The target was a helix-turn-helix domain protein from Cyanophyceae.

Target sequence: MTFGVIFVKDLYKSVVNKYMGLVRLRIREYAKERGWTIKEVSERSGVVYSTLRTYARSPGLATVDVTALQKLARTFDVMMEDLIEVVEE

Starting antibody Fv, numbered sequentially along each chain: VH: EVKLQESGGGLVQPGGSLKLSCATSGFTIDRYSMYWVRQTPEKRLEWVAYISGLFGSTYYPDTVKGRFTISRDNAKNTLYLQMSRLKSEDTAMYYCARFTVDGHFDYWGQGTTVTVSS VL: DIVLTQSPSSLSASLGDTITITCHASQNIFTRLSWYQQKPGNIPKLLIYKASNLHTGVPSRFSGSGSGTGFTLTISSLQPEDIATYYCQQRSLGSLTFGGGTKLEIK

Folding the sequences together gives this model.
């Protein structure tokens, strides 16, 4: 079953526009829970290491690759919204 | 103080419909994932509906998919469960509950009883 | 779906005893397991989250352990107020399940 990439992109854009804010990704938290390094997360998820490192370190991202979010959510076995924290400035 | 209060339960015949409400206060409902969880007469706990906080995405187990609809009114801080084509096995105490990213329910309502009986 | 199997289904123990309740997950859930207490006539209350973290206000005689597929709730120095049914719960992508419950009685 292919959960529509277009549907997910539309939902994400709607949330970002609504809050007019930045997002933080809970990559480090979920990696720590599983005993994985950021490199191991990259290998398991297929998200390019440099992108993943940027995502994991950022306290607030203005943009996020939805495909990367889907891959990370699947890899961590969490809902995509569990990965996202909206950060208000 | 966080509060959750269910209402709308009652006695209904098989094939009937009910709409449950969950009034919430002390938090912003669209900042949290919310569940409807039921407890059967045999004391088993089962989720029956989920709505995500930020995206408002909804999900259901196969046992109720197509019959139950979760929704919310953010302005009223109220969660709803529309139940249709009810069956005797839907007889249960129905709770609304707030879910956290740590993987647990931190607040539950007191529940409302739904009895599906001829 | 991930099945959680609790053991035993019921348990009778004396005041002051130490007892254990187990929860087995059909798949690896890492440490994403929570324990709830439901006293007769009451709603469920969180005891333990992430396998071993004690929820605020829960007495220290409650403890949790385990990871992967095997998890344990331990109650030491049993008190009369510990009469309850105990449930484990997990949530992984697309799967939220409860164990079948363990009914604890004090003899």
């Amino acid at each position: 079953m292919t959960f529509g990439v277009i549907f997910v992109k539309d939902l994400y854009k709607s949330v970002v526009n609504k809050y007019m804010g930045l997002v933080r990704l809970r990559i480090r938290e979920y990696a720590k829970e599983r005993g994985w390094t950021i490199k191991e997360v990259s290998e398991r998820s297929g998200v390019v290491y440099s992108t993943l490192r940027t995502y994991a370190r950022s306290p607030g991202l203005a943009t996020v690759d939805v495909t990367a979010l889907q891959k990370l959510a699947r890899t961590f076995d969490v809902m995509m919204e569990d990965l996202i924290e909206v950060v208000e400035e | 103080e966080v509060k959750l209060q269910e209402s709308g339960g009652g006695l209904v015949q098989p094939g009937g419909s009910l709409k449950l409400s969950c009034a919430t206060s002390g938090f912003t409902i669209d900042r949290y994932s919310m569940y409807w969880v039921r407890q059967t007469p045999e004391k088993r706990l089962e989720w029956v509906a989920y709505i995500s906080g930020l995206f408002g995405s909804t999900y259901y187990p196969d046992t109720v998919k197509g019959r139950f609809t979760i929704s919310r009114d953010n302005a009223k801080n109220t969660l709803y469960l529309q139940m249709s084509r009810l069956k005797s096995e839907d007889t249960a105490m129905y709770y609304c509950a707030r879910f956290t990213v740590d993987g647990h329910f931190d607040y539950w309502g007191q529940g409302t009883t739904v009895t599906v009986s001829s | 779906d991930i099945v959680l199997t609790q053991s035993p289904s019921s348990l009778s123990a004396s005041l002051g005893d130490t007892i254990t309740i187990t929860c087995h997950a059909s798949q690896n859930i890492f440490t994403r397991l929570s324990w709830y207490q439901q006293k007769p006539g009451n709603i469920p209350k969180l005891l333990i989250y992430k396998a071993s973290n004690l929820h605020t206000g829960v007495p220290s005689r409650f403890s949790g352990s385990g990871s992967g597929t095997g998890f344990t709730l331990t109650i030491s120095s049993l008190q009369p107020e510990d009469i309850a049914t105990y449930y484990c719960q997990q949530r992984s992508l697309g799967s939220l399940t409860f164990g079948g419950g363990t009914k604890l009685e004090i003899k």

All structures and binding outcomes described here were predicted by computation, not measured.

## Mutant 1: VL Ser92Glu

In the starting design, the first incumbent, VL Ser92 hydrogen-bonded to target Asp77. With glutamate in its place, predicted affinity fell sharply. No reliable bound structure emerged, but a negative charge beside Asp77 would probably be repelled. Serine stayed.

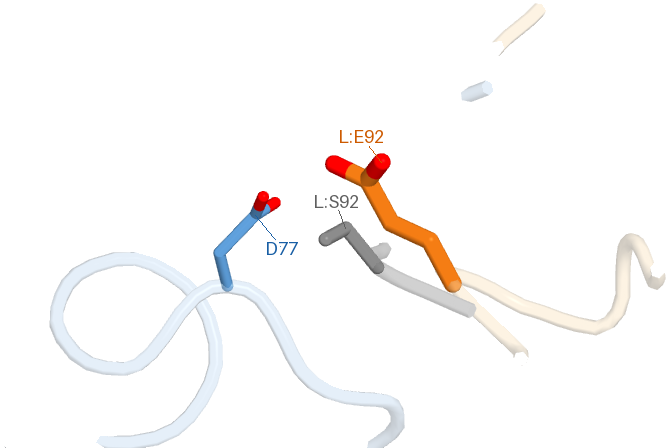
VL Ser92Glu near target Asp77, with the old side chain in gray, the new one in orange and the target in blue. Here and below, any dashes link polar atoms that lie close in one sampled model; the text counts only contacts that most of the models share.

## Mutant 2: VH Asp30Lys

This mutation reversed the charge of VH Asp30, which only grazed target Lys18 and Tyr19. The modelled hold on the target was essentially unchanged. The lysine lay near the like-charged target Lys18, perhaps too loosely engaged to matter, and was not kept.

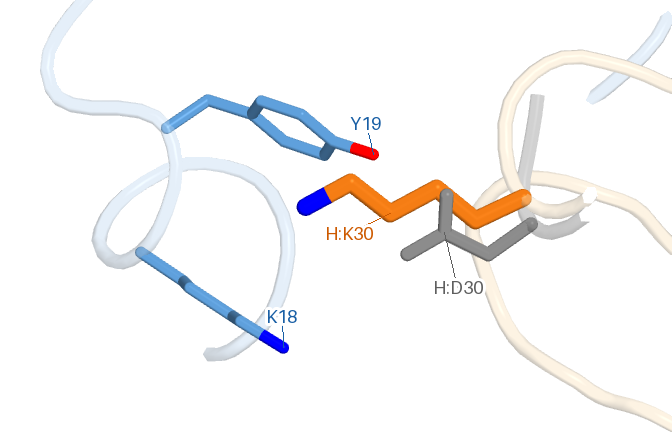
VH Asp30Lys beside target Lys18 and Tyr19.

## Mutant 3: VH Asp30Met, Arg31Leu, Phe99Leu; VL Phe30Leu

VH Asp30 skimmed target Lys18 and Tyr19, VH Arg31 formed a salt bridge with target Glu88, and VH Phe99 had no lasting target contact. VL Phe30 rested against target Arg34 and Trp36. With all four replaced, predicted binding moved strongly upward, and this mutant became the incumbent.

The binder shifted on the target. VH Met30 now lay against target Tyr12 and Val15, and VH Leu31 against Tyr12, Tyr19 and Val86. VL Leu30 met target Glu33 and Arg34, while VH Leu99 remained unengaged.

Elsewhere, VH Thr28 reached target Tyr19, and target Arg26 gained a hydrogen bond from the VH Val101 backbone and a salt bridge with VH Asp102. VH Ser52 lost its hydrogen bond to target Glu81, and VH Leu54 and Phe55 left target Tyr19 and Val15, respectively. Covering a hydrophobic patch with nonpolar side chains plausibly helped, though no single mutation could be credited.

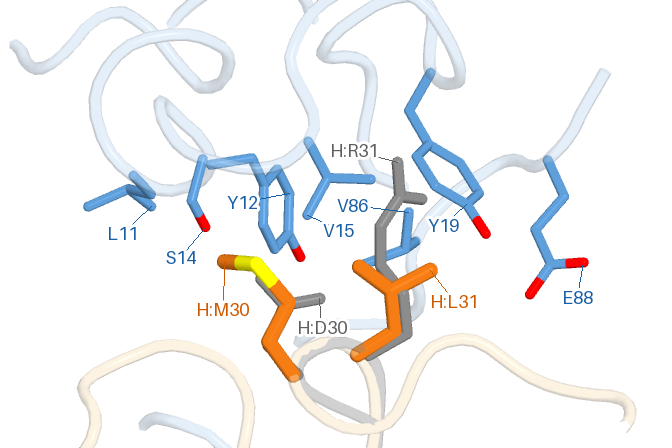
VH Arg31Leu and Asp30Met near target Tyr12, Val15, Tyr19, Val86 and Glu88, with the old binder laid onto the new pose.

## Mutant 4: VH Phe55Tyr

VH Phe55 sat against target Met80 and Glu81, and tyrosine added a hydroxyl to its ring. The mutation was predicted to weaken binding greatly and was dropped. The complex could not be modelled with confidence; possibly the hydroxyl lacked room or a hydrogen-bond partner.

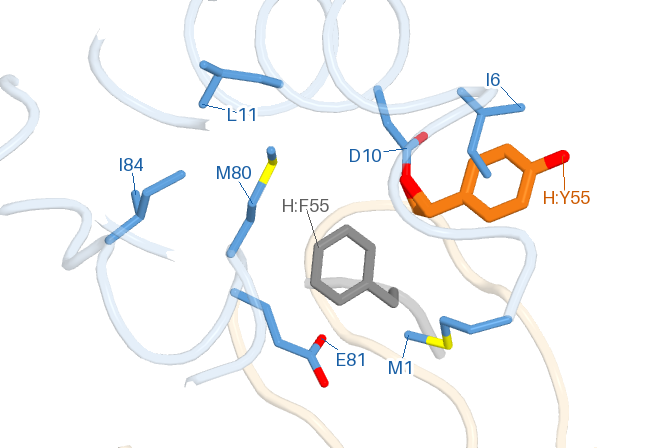
VH Phe55Tyr among target Leu11, Met80, Glu81 and Ile84.

## Mutant 5: VL Leu93Pro

Proline replaced VL Leu93, which leaned on target Asp77 and Val78. In the model, this mutant bound far less favorably than the incumbent and was discarded. Its placement was uncertain. Proline is shorter and restricts the backbone, so it may have cost both packing and loop shape.

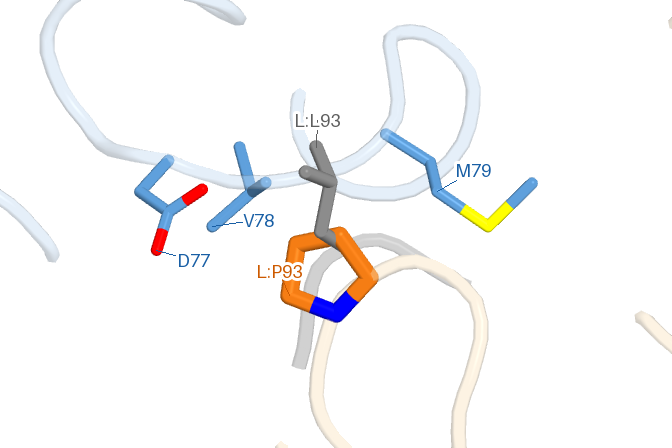
VL Leu93Pro beside target Asp77, Val78 and Met79.

## Mutant 6: VH Tyr59Asn; VL Arg91Ile, Leu93Phe, Gly94Ser

VH Tyr59 contacted target Met79, which VL Gly94 just brushed. VL Arg91 formed a salt bridge with target Asp82, and VL Leu93 touched target Asp77 and Val78. Computed affinity for the combined mutant fell far below the incumbent's, so it was set aside. No dependable pose was found. Losing the salt bridge was one plausible cause among several.

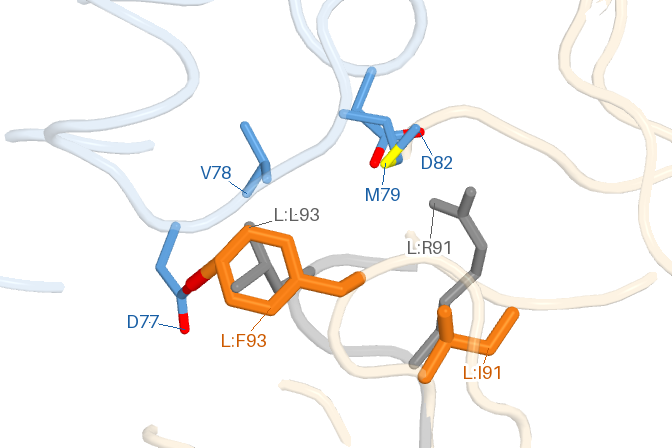
VL Leu93Phe and Arg91Ile with target Asp77, Val78, Met79 and Asp82.

## Mutant 7: VH Thr28Ser, Tyr32Arg, Tyr50Phe; VL Leu30Thr

VH Thr28 touched target Val15 and Tyr19, hydrogen-bonding to the latter, and VH Tyr32 hydrogen-bonded to target Glu88. VH Tyr50 grazed target Met79 and Glu81, while VL Leu30 lay along target Glu33 and Arg34. The mutant's predicted hold was much weaker, and the incumbent stood.

VH Ser28 and Arg32 made no lasting contacts, VL Thr30 scarcely reached target Glu33, and VL Arg32 lost its hydrogen bonds to the backbone of target Phe76 and Asp77. These losses apparently outweighed VH Phe50 settling on target Met79 and VH Ser52 regaining its bond to target Glu81.

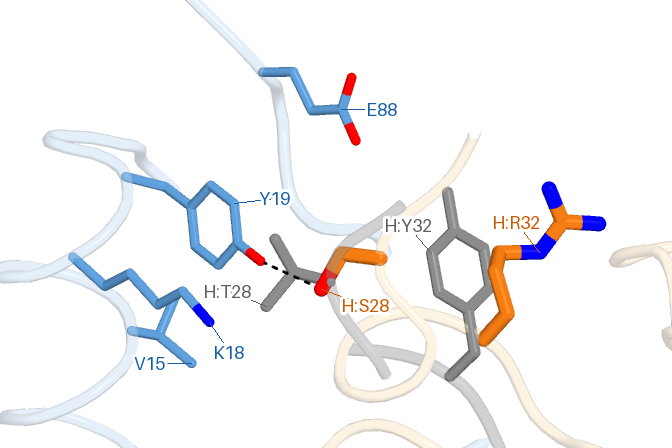
VH Thr28Ser and Tyr32Arg with target Val15, Lys18, Tyr19 and Glu88.

## Mutant 8: VL Leu30Gly

Glycine removed the VL Leu30 side chain that met target Glu33 and Arg34. Predicted binding went steeply downward, and leucine stayed. The model gave no trustworthy complex. Even charged residues offer carbon chains to pack against, and glycine presumably left these uncovered.

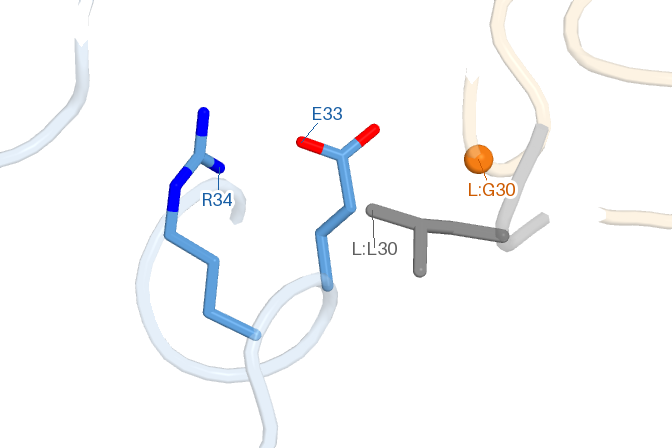
VL Leu30Gly opposite target Glu33 and Arg34.

## Mutant 9: VH Leu54Gly

VH Leu54, nestled among target Leu11, Tyr12 and Ile84, became glycine. This severely weakened computed binding and was not carried forward. The bound arrangement was unclear, but the mutation probably emptied a hydrophobic contact and may have loosened the loop.

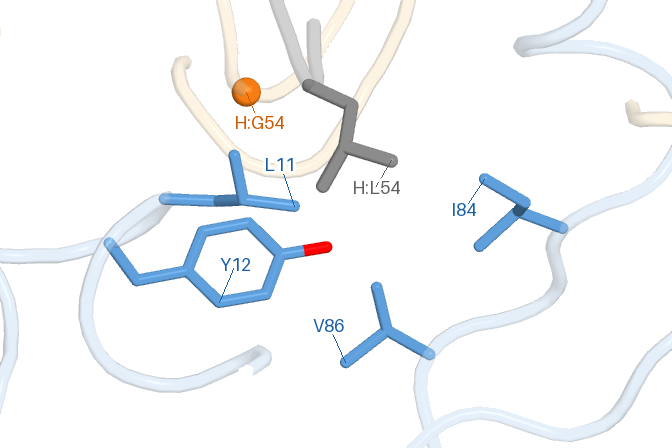
VH Leu54Gly, laid onto the earlier design's pose, near target Leu11, Tyr12, Ile84 and Val86.

## Mutant 10: VH Leu31Pro, Ser52Asp, Leu54Ile, Asp102His

VH Leu31 touched target Tyr12, Tyr19 and Val86, and VH Leu54 touched target Leu11, Tyr12 and Ile84. VH Ser52 abutted target Glu81, and VH Asp102 paired with target Arg26. In the modelled complex, the mutant bound less favorably than the incumbent, which was retained.

VH Pro31 kept only target Val86, and VH Ile54 met target Glu81 and Ile84. VH Asp52 brought a like charge against Glu81, and VH His102 gave up the salt bridge. VH Thr28 also lost its packing against target Tyr19, and VH Val101 its backbone bond to target Arg26. Thinner packing and poorer charge matching probably both contributed.

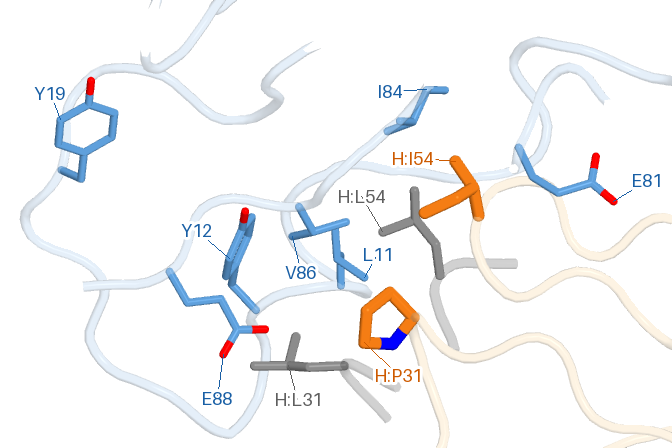
VH Leu54Ile and Leu31Pro with target Tyr12, Tyr19, Glu81, Ile84 and Val86.

## Mutant 11: VL Arg91His

Histidine replaced VL Arg91, the salt-bridge partner of target Asp82. Predicted affinity dropped far below the incumbent's, so arginine stayed. No convincing pose emerged. Being shorter and mostly neutral, histidine likely could not sustain the bridge.

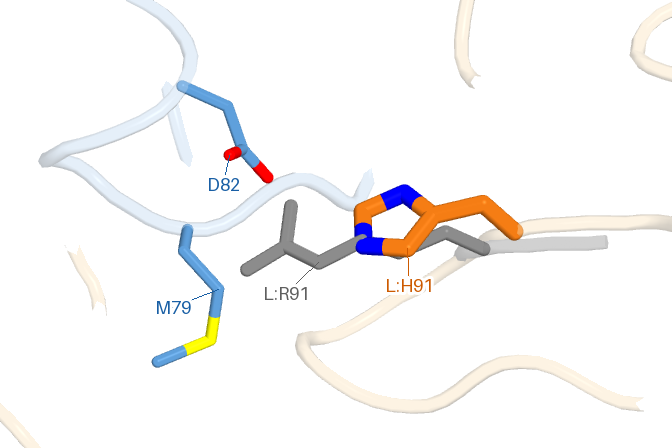
VL Arg91His near target Met79 and Asp82.

## Mutant 12: VH Phe55Ile

The VH Phe55 ring, lying against target Met80 and Glu81, was exchanged for branched isoleucine. The binder's computed grip was weaker, and the mutation was dropped. Isoleucine merely brushed target Val8. Together with the tyrosine result, this suggested a preference for a flat ring without a polar tip.

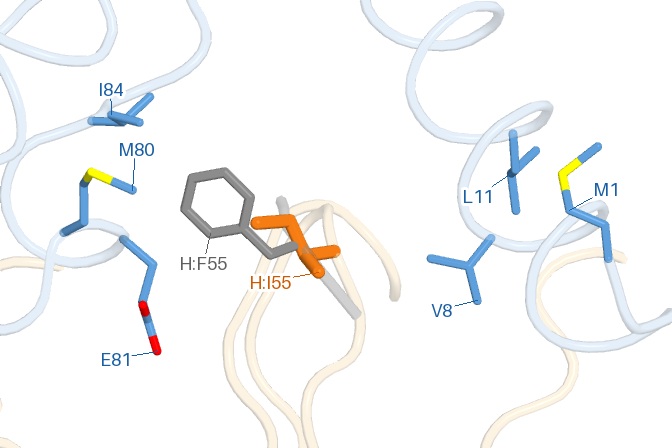
VH Phe55Ile among target Val8, Leu11, Met80 and Glu81.

## Mutant 13: VH Val101Leu

VH Val101 contacted target Arg26 and Glu85, with its backbone hydrogen-bonded to Arg26. With leucine there, predicted binding moved upward, making this the new incumbent. The partners stayed the same, so the contacts did not explain the gain, although the longer side chain may have fitted more snugly.

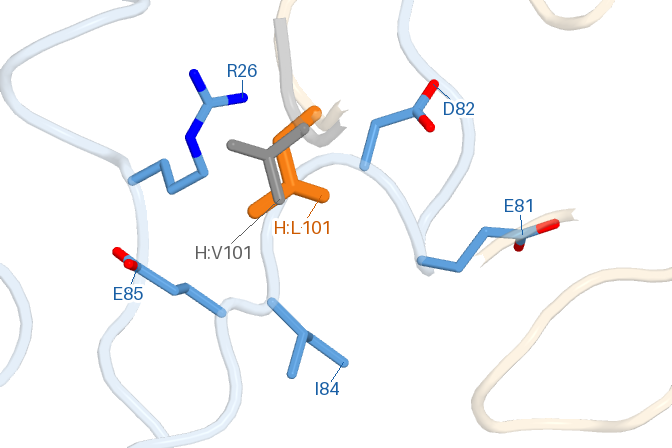
VH Val101Leu near target Arg26, Asp82 and Glu85.

## Mutant 14: VH Ser52Thr, Tyr59Trp, Leu101Tyr; VL Leu93Ile

VH Ser52 touched target Glu81, VH Tyr59 target Met79, and VH Leu101 target Arg26 and Glu85. VL Leu93 rested on target Asp77 and Val78. Together, the mutations were predicted to weaken binding greatly, and none was kept.

VH Thr52 hydrogen-bonded to target Glu81, VH Trp59 stayed on target Met79, and VL Ile93 added Met79 to its contacts. VH Tyr101 still touched target Arg26, but its backbone bond moved to target Tyr30, and VH Asp102 lost its bridge to Arg26. VL Arg32 gained a bridge to target Asp77, while it and VL Leu30 stopped packing against target Glu33. Added bulk may have displaced useful contacts, though no one mutation could be blamed.

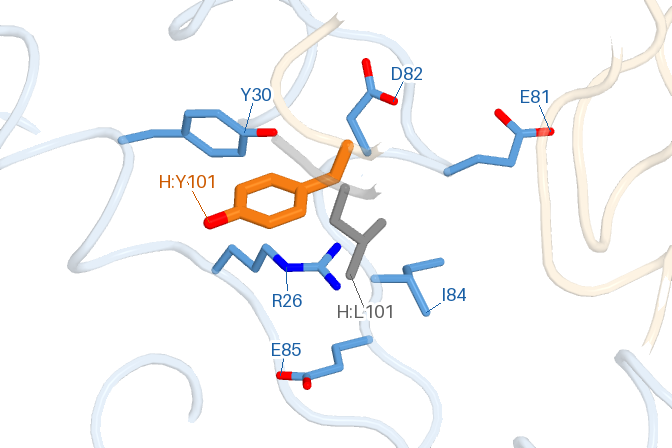
VH Leu101Tyr near target Arg26, Tyr30 and Glu85.

## Mutant 15: VL Ser92His

VL Ser92, which by now had no persistent target contact, became histidine. In the model, this mutant bound more favorably than the incumbent and replaced it. Histidine hydrogen-bonded to target Asp77, probably because it reached farther than serine without glutamate's negative charge. VH Tyr50 and VL Leu93 settled against target Met79, with Leu93 leaving Asp77, and VH Ser52 recovered its bond to target Glu81.

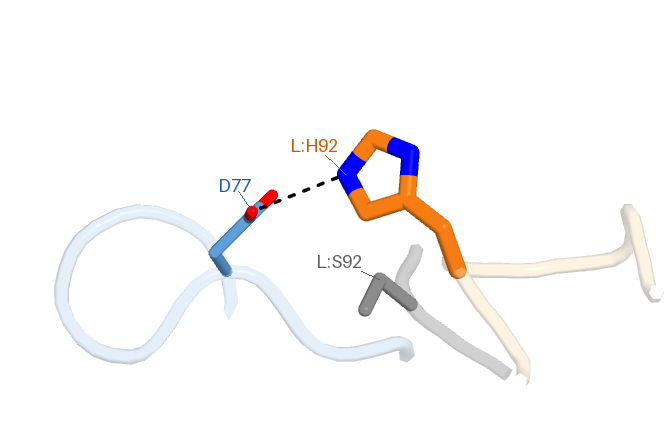
VL Ser92His beside target Asp77.

## Mutant 16: VH Tyr59Phe

This mutation removed the hydroxyl from VH Tyr59, which rested on target Met79. Predicted affinity stayed about level, and tyrosine was retained. Phenylalanine made the same contact, suggesting that the ring did the work.

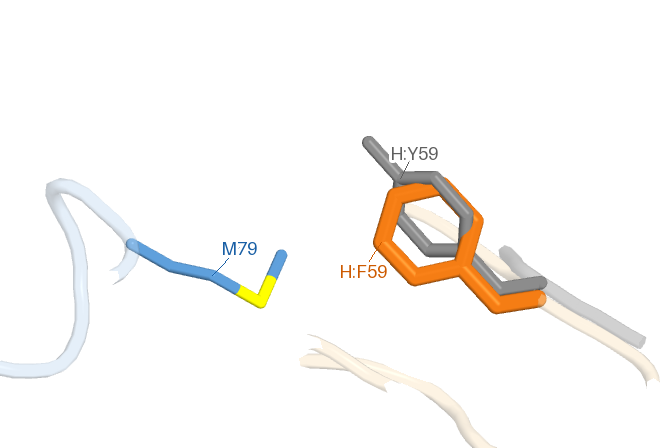
VH Tyr59Phe against target Met79.

## Mutant 17: VL Leu30Gln

Polar glutamine replaced VL Leu30 alongside target Glu33 and Arg34. The predicted hold was far weaker, so the incumbent remained. Glutamine hardly reached Glu33. VL Arg32 lost its packing against target Glu33 and its bond to the target Phe76 backbone, and VH Leu101 lost contact with target Asp82. As with glycine, losing nonpolar packing here seemed costly.

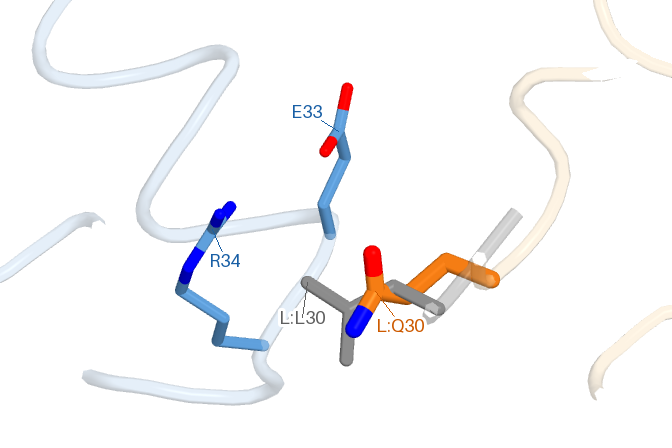
VL Leu30Gln opposite target Glu33 and Arg34.

## The best design

The best design was mutant 15, predicted to bind far better than the start. It carried VH Asp30Met, Arg31Leu, Phe99Leu and Val101Leu, plus VL Phe30Leu and Ser92His.

Final sequence: VH: EVKLQESGGGLVQPGGSLKLSCATSGFTIMLYSMYWVRQTPEKRLEWVAYISGLFGSTYYPDTVKGRFTISRDNAKNTLYLQMSRLKSEDTAMYYCARLTLDGHFDYWGQGTTVTVSS VL: DIVLTQSPSSLSASLGDTITITCHASQNILTRLSWYQQKPGNIPKLLIYKASNLHTGVPSRFSGSGSGTGFTLTISSLQPEDIATYYCQQRHLGSLTFGGGTKLEIK

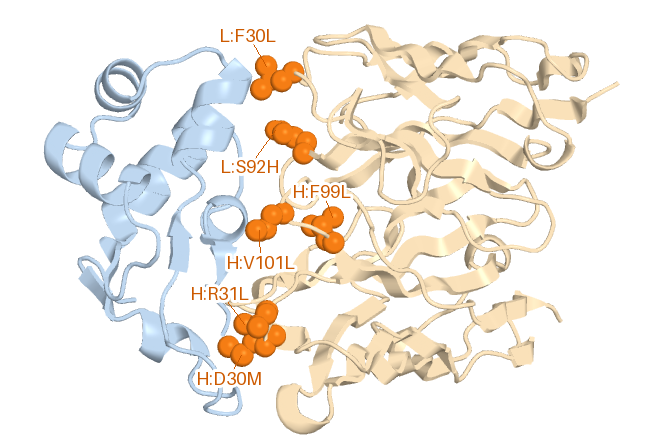
The final complex, with the target in pale blue, the binder in pale orange and side chains that differ from the start as orange spheres.

## What this target wants

The predictions favored nonpolar side chains over the target patch around Tyr12, Val15 and Tyr19. VH Met30, Leu31 and Leu54 supplied them, though the first two arrived only as part of a group. Also favored were phenylalanine at VH 55 against target Met80 and Glu81, and leucines at VH 101 by target Arg26, VL 30 by target Glu33 and Arg34, and VL 93 by target Val78 and Met79. At VH 59, either tyrosine or phenylalanine suited target Met79.

Around this packing, the preferred models matched the target's charges. VL Arg91 paired with target Asp82, VL Arg32 with target Glu33 and VH Asp102 with target Arg26, while VL His92 and VH Ser52 hydrogen-bonded to target Asp77 and Glu81, respectively.

The predictions argued against glutamate at VL 92, histidine at VL 91, proline at VL 93, glycine at VH 54, glycine or glutamine at VL 30, and tyrosine or isoleucine at VH 55.